Side-chain swaps in a nanobody against a ChrR-like cupin domain-containing protein

Target sequence: MSGRDKPELEFHRPSGAWQAPEGAAPGVREQTLAADGSGAHRTALVRWEPGTDTSGSGVVRHDFWEEVYLIEGDMRDLTLGRTFSQGEYACRPPGMPHGPWISDHGVTMLVITYPAADGG

Starting nanobody (VHH) sequence: QVQLVESGGGMVQPGGSLRLSCAASGFTFSSSLMSWVRRAPGKGPEWVSSIDGDGGETLYADSVKGRFTISRDNAKNTLYLQMNSLKPEDTALYYCAKNNVSSDYGSIDWGQGTQVTVSS

The site centres on target residues S55 to F64, mostly loop, with neighbouring patches around P21 to E30, L78 and T79, and P94 to P100. Numbering runs sequentially along each chain, not by an antibody scheme. Every structure and every effect on binding described here comes from computation rather than experiment. Each step swaps nanobody residues in the working design, the best so far, and is compared with it.

Step 1. In CDR3, V101 rests against target D63 and shares a backbone hydrogen bond with it, while D104 hydrogen-bonds to target H62 and H98, near the like-charged E66. What do V101→S and D104→P do?

Prediction: The pair is very harmful and is dropped. No reliable pose emerges. Proline may distort the loop and cannot supply the aspartate's hydrogen bonds, but neither swap is tested alone.

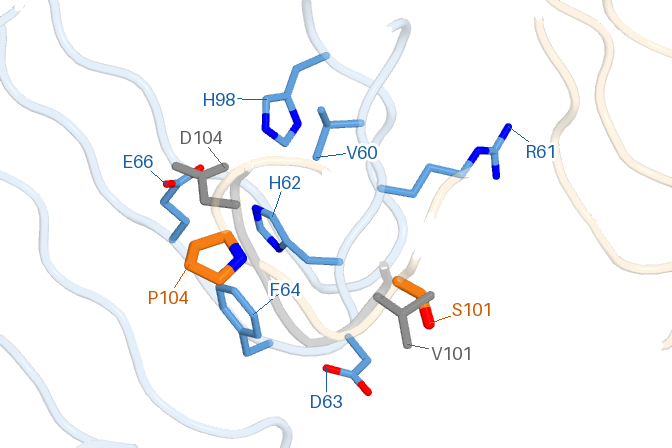
V101→S and D104→P near target V60 to F64, E66 and H98, with old side chains gray, new ones orange and target residues blue. Dashes in these pictures mark polar contacts in a single prediction; the text goes by what most predictions agree on, which may be fewer bonds.

Step 2. G55 in CDR2 has no lasting contact with the target. How does G55→R fare?

Prediction: This swap is helpful and enters the working design. The arginine makes no steady contact either, but nanobody S31 gains a backbone hydrogen bond to target R61, and nanobody D52 settles against the same residue. The benefit may be indirect, through a shift in how the loops sit.

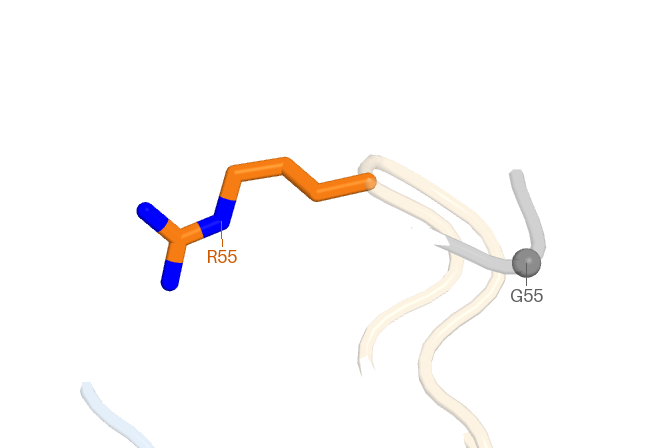
G55→R, with the old nanobody overlaid on the new pose and no target residue near enough to draw.

Step 3. V101 still shares its backbone hydrogen bond with target D63. What follows from V101→P?

Prediction: Proline is severely harmful in this design, so valine stays. The complex cannot be modelled with confidence. Proline restricts the backbone, which may not suit CDR3 as it sits in this particular sequence.

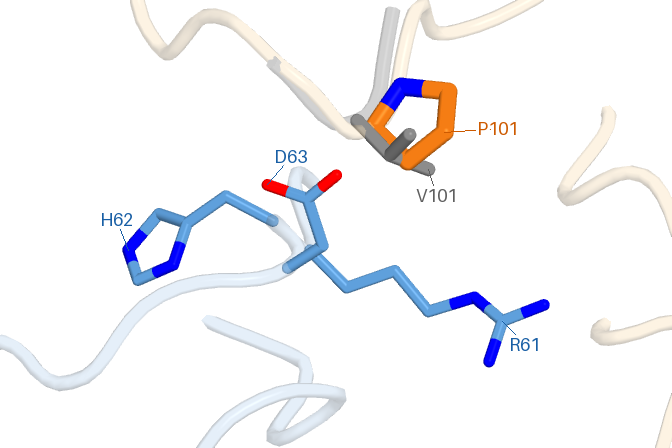
V101→P beside target R61, H62 and D63.

Step 4. E57 in CDR2 has no steady partner, and V101 holds the backbone of target D63. What happens with E57→L and V101→T?

Prediction: Together they are helpful, and both are kept. L57 grazes target P97, and nanobody R55 now lies against that proline too. T101 only brushes target R61 to F64. Leucine plausibly suits the nonpolar proline ring better than glutamate does, though the credit cannot be divided between the swaps.

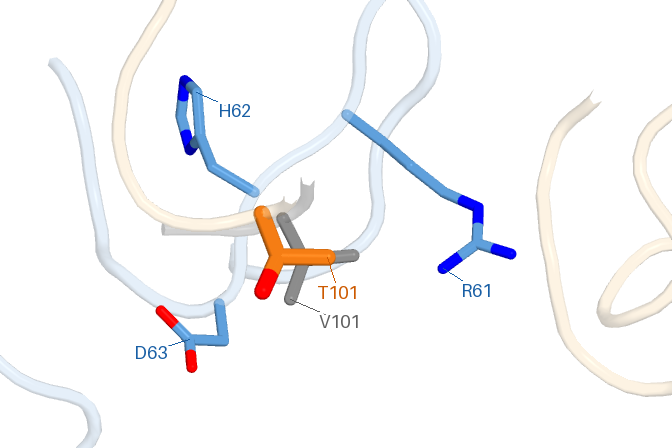
V101→T beside target R61, H62 and D63.

Step 5. T101 lightly touches target R61 to F64, and I108, also in CDR3, sits against target S57. What is the effect of T101→P with I108→V?

Prediction: The combination is helpful and is carried forward. P101 fits against target H62 and D63 and restores the backbone bond to D63, while V108 keeps the S57 contact. Nanobody L33 and V37 gain contacts with target V60 and G56 respectively, and nanobody S50 hydrogen-bonds to the backbone of target V59. This design differs from the step 3 variant only by L57 and V108, so proline's effect appears to depend on one or both.

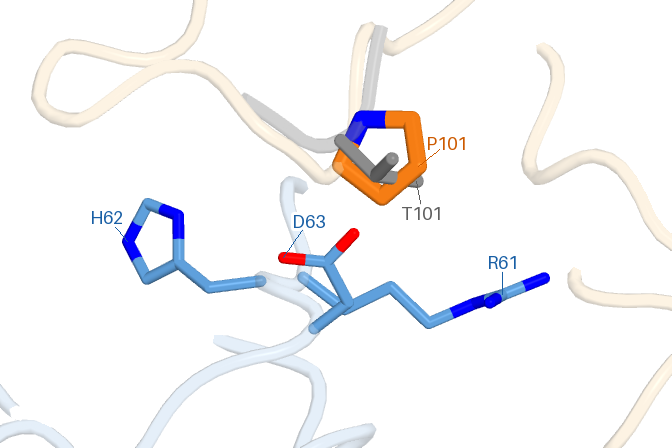
T101→P beside target R61, H62 and D63.

Step 6. S35 in CDR1 skims target S57, G58 and V59, and S102 in CDR3 skims target D63 and F64. How do S35→I and S102→R turn out?

Prediction: They are strongly harmful, leaving no dependable pose, and both serines stay. Isoleucine may crowd the target backbone around G58, although the arginine could also be responsible.

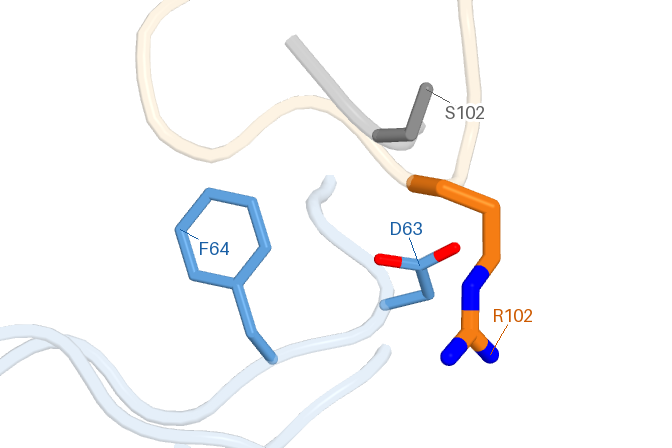
S102→R overlaid on the earlier design's pose, near target D63 and F64.

Step 7. R55 now lies on target P97 and hydrogen-bonds to the backbone of target G95, while S102 just reaches target D63 and F64. What about R55→G with S102→K?

Prediction: The pair is harmless but no gain, so the working design stands. K102 forms a salt bridge with target D63. G55 loses the arginine's contacts, and nanobody S31 and D52 let go of target R61. The new charge pair may offset those losses.

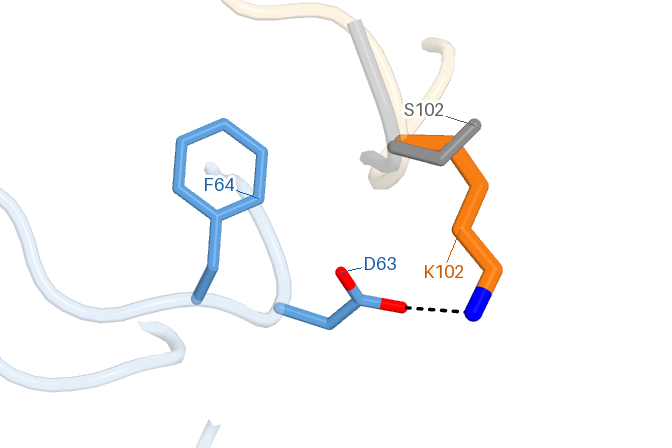
S102→K beside target D63 and F64.

Step 8. P101 contacts target H62 and D63, and D104 now forms a salt bridge with target R42. What comes of P101→Q and D104→M?

Prediction: These swaps are harmless, changing little overall, and are not kept. Q101 retains the backbone bond to target D63 and adds a hydrogen bond to target R61. M104 gives up the salt bridge and lies against target F64 and E66. The gains and losses seem to balance.

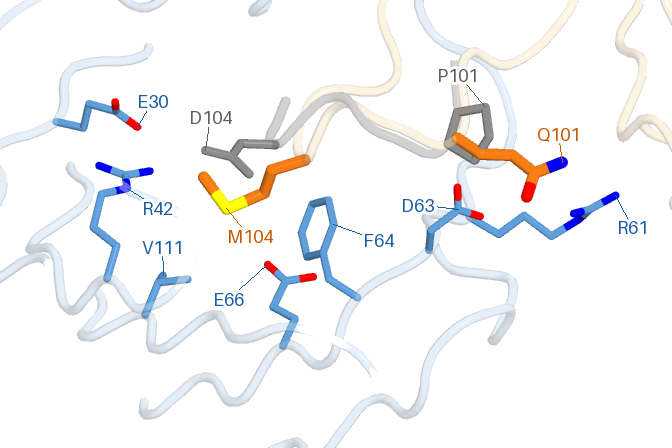
P101→Q and D104→M among target residues including R42, R61, D63, F64 and E66.

Step 9. Y105 in CDR3 nestles among target P21, A24, V28 and E30, with a hydrogen bond to E30. What does Y105→N do?

Prediction: It is very harmful, and tyrosine is retained. N105 touches only target A24. Asparagine is probably too small and polar to cover this largely nonpolar patch, and too short to reach E30.

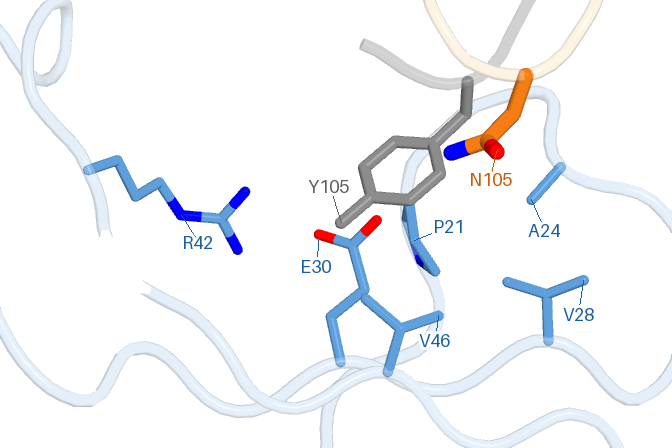
Y105→N amid target P21, A24, V28, E30, R42 and V46.

Step 10. L33 in CDR1 lies along target V59, V60 and R61. S50 in CDR2 touches target V59 and hydrogen-bonds to its backbone. How does the design respond to L33→Y and S50→V?

Prediction: The result is highly harmful, and neither swap survives. No trustworthy pose is found. Tyrosine may be too bulky here, and valine lacks the hydroxyl for that hydrogen bond, so either could be the cause.

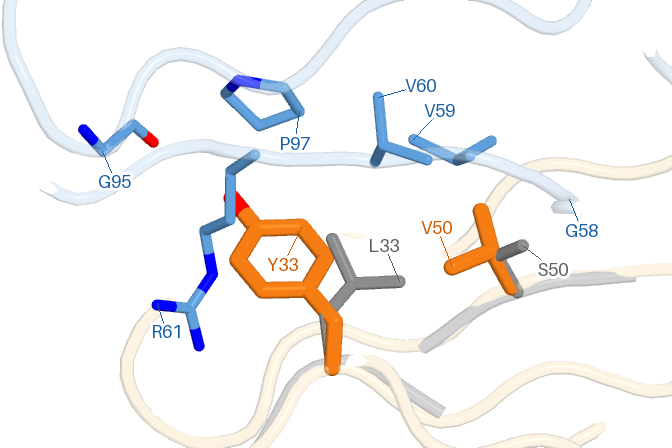
L33→Y and S50→V overlaid on the earlier design's pose, near target G58 to R61, G95 and P97.

Step 11. L57 rests on target P97, and S107 in CDR3 grazes target G23. What do L57→I and S107→D bring?

Prediction: Together they are harmless, with no advantage, and are left behind. I57 still rests on P97 and D107 still grazes G23, although nanobody R55 loses its hydrogen bond to target G95. A similar nonpolar residue at 57 and a peripheral change at 107 likely disturb little.

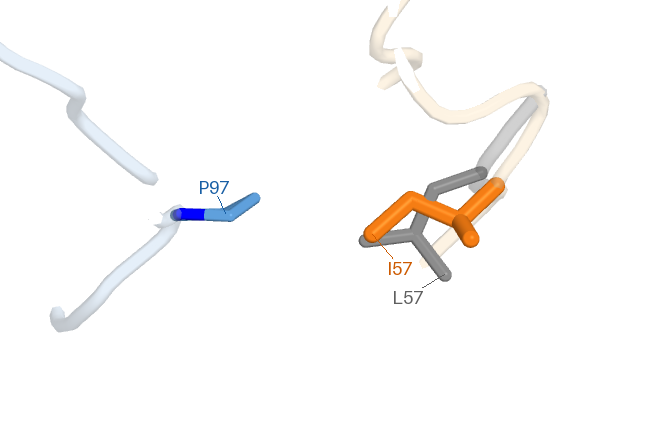
L57→I beside target P97.

Step 12. N99 in CDR3 touches target V60 and hydrogen-bonds to the backbone of target R61. What is expected of N99→W?

Prediction: Tryptophan is severely harmful and is rejected. With no convincing pose to inspect, the likely reading is that its large ring cannot fit where a compact amide meets the target backbone.

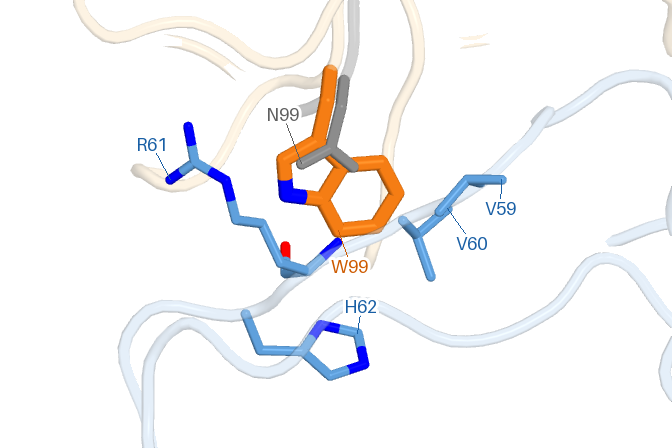
N99→W overlaid on the earlier design's pose, near target V59 to H62.

Step 13. R55 reaches target P97 and the backbone of target G95. How does R55→I compare?

Prediction: This change is very harmful, so arginine remains. I55 makes no steady contact, nanobody P101 loses its packing against target D63, and nanobody G106 loses a backbone hydrogen bond to target S57. Since glycine is tolerated alongside K102 in step 7, the missing arginine may not be the whole explanation: branched isoleucine could also strain the CDR2 turn.

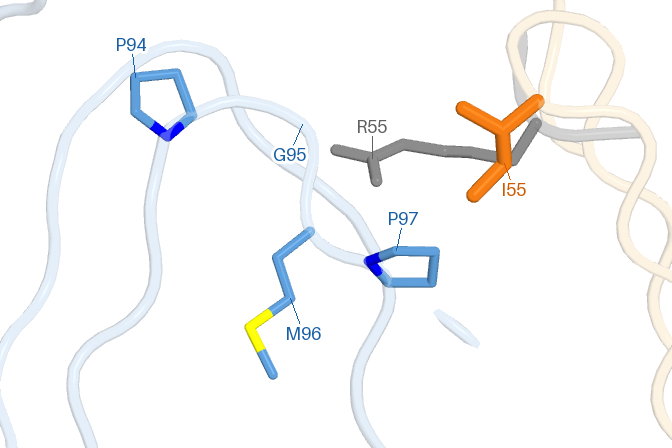
R55→I near target P94, G95, M96 and P97.

Step 14. S102 brushes target D63 and F64, and Y105 covers target P21, A24, V28 and E30. What happens after S102→M and Y105→E?

Prediction: The two are strongly harmful and are discarded. No reliable pose results. Glutamate removes the ring and would put a negative charge near target E30. Step 9 makes it the likelier cause, though methionine is not cleared.

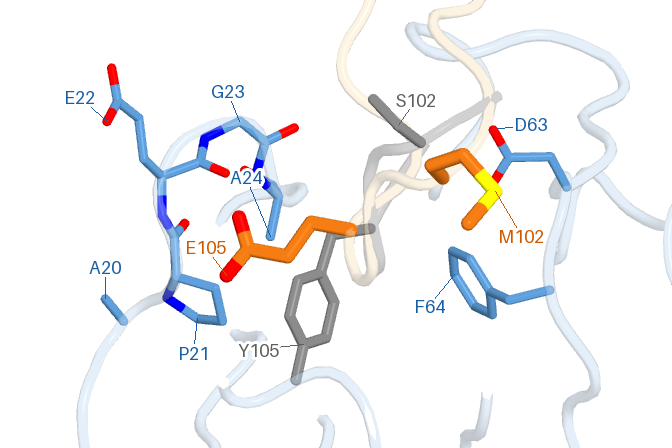
S102→M and Y105→E overlaid on the earlier design's pose, near target A20 to A24, D63 and F64.

Step 15. D54 in CDR2 lies against target R61 and forms a salt bridge with it. What does D54→Q do?

Prediction: The swap is highly harmful, and aspartate stays. The nanobody can no longer be placed with confidence. Neutral glutamine cannot form the salt bridge, which suggests that a negative charge beside R61 matters.

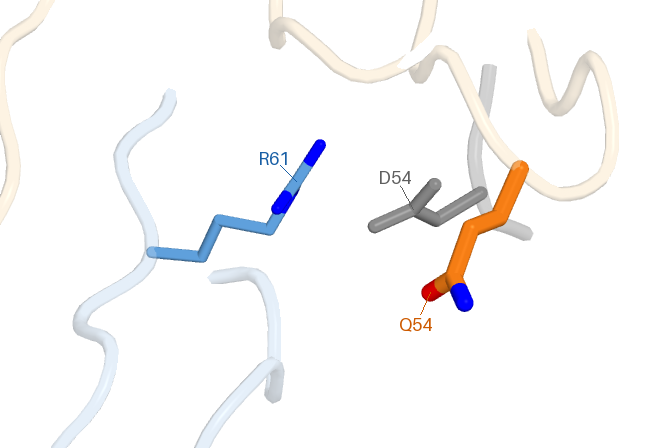
D54→Q overlaid on the earlier design's pose, beside target R61.

Step 16. G53 in CDR2 has no steady target contact. What follows from G53→D?

Prediction: Aspartate is helpful and joins the working design. D53 has no steady partner either, and nanobody L33 loses its contact with target V60, so the contacts do not explain the gain.

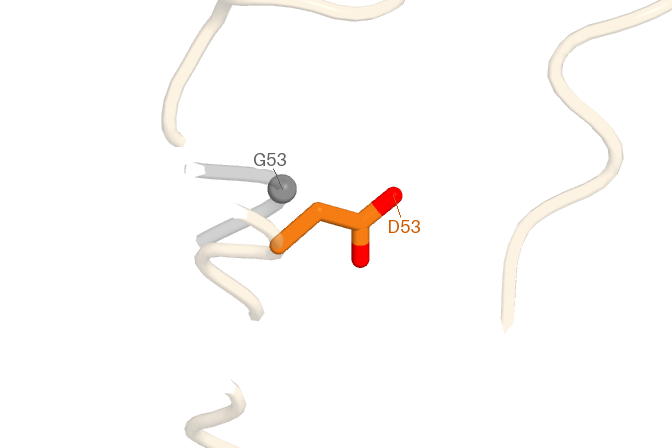
G53→D, with no target residue near enough to draw.

The best design overall comes from step 16 and carries G53→D, G55→R, E57→L, V101→P and I108→V. It is predicted to bind far better than the start, and its interface is modelled with confidence.

Final sequence: QVQLVESGGGMVQPGGSLRLSCAASGFTFSSSLMSWVRRAPGKGPEWVSSIDDDRGLTLYADSVKGRFTISRDNAKNTLYLQMNSLKPEDTALYYCAKNNPSSDYGSVDWGQGTQVTVSS

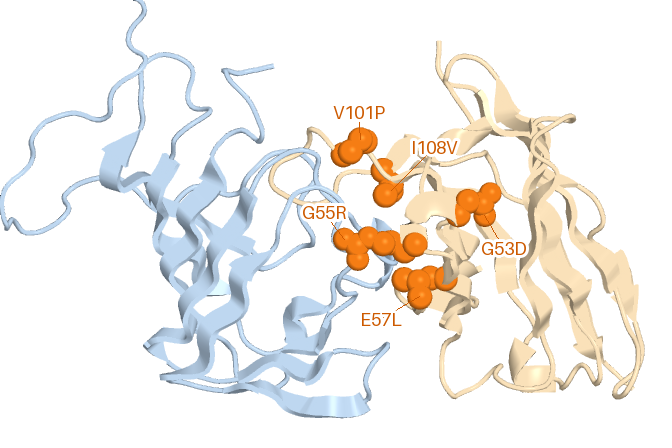
The whole final complex, with the target pale blue, the nanobody pale orange and side chains that differ from the start as orange spheres.

Against this target, the predictions favor a close fit along target S55 to D63. Nanobody L33, S50 and N99 meet target V59 to R61, the first through nonpolar contact and the other two through compact polar side chains that bond to the backbone. Nanobody framework residues V37, P45, W47 and W110 add packing, though no step tests them. In CDR2, acidic D52 and D54 pair with target R61, while R55 and an aliphatic residue at 57 cover target P97.

In CDR3, the predictions favor tyrosine at 105, which covers target P21, A24, V28 and V46 and hydrogen-bonds to target E30 and R42. Position 101 bonds to target D63 through its backbone and accepts several side chains, with proline depending on the rest of the sequence. D104 pairs with target R42, but methionine is tolerated there alongside Q101. The predictions argue against a small polar residue at 105, tryptophan at 99, isoleucine at 55 and glutamine at 54. Extra bulk at 33, 35 or 50, proline at 104 and glutamate at 105 also look risky, although that evidence comes only from paired swaps.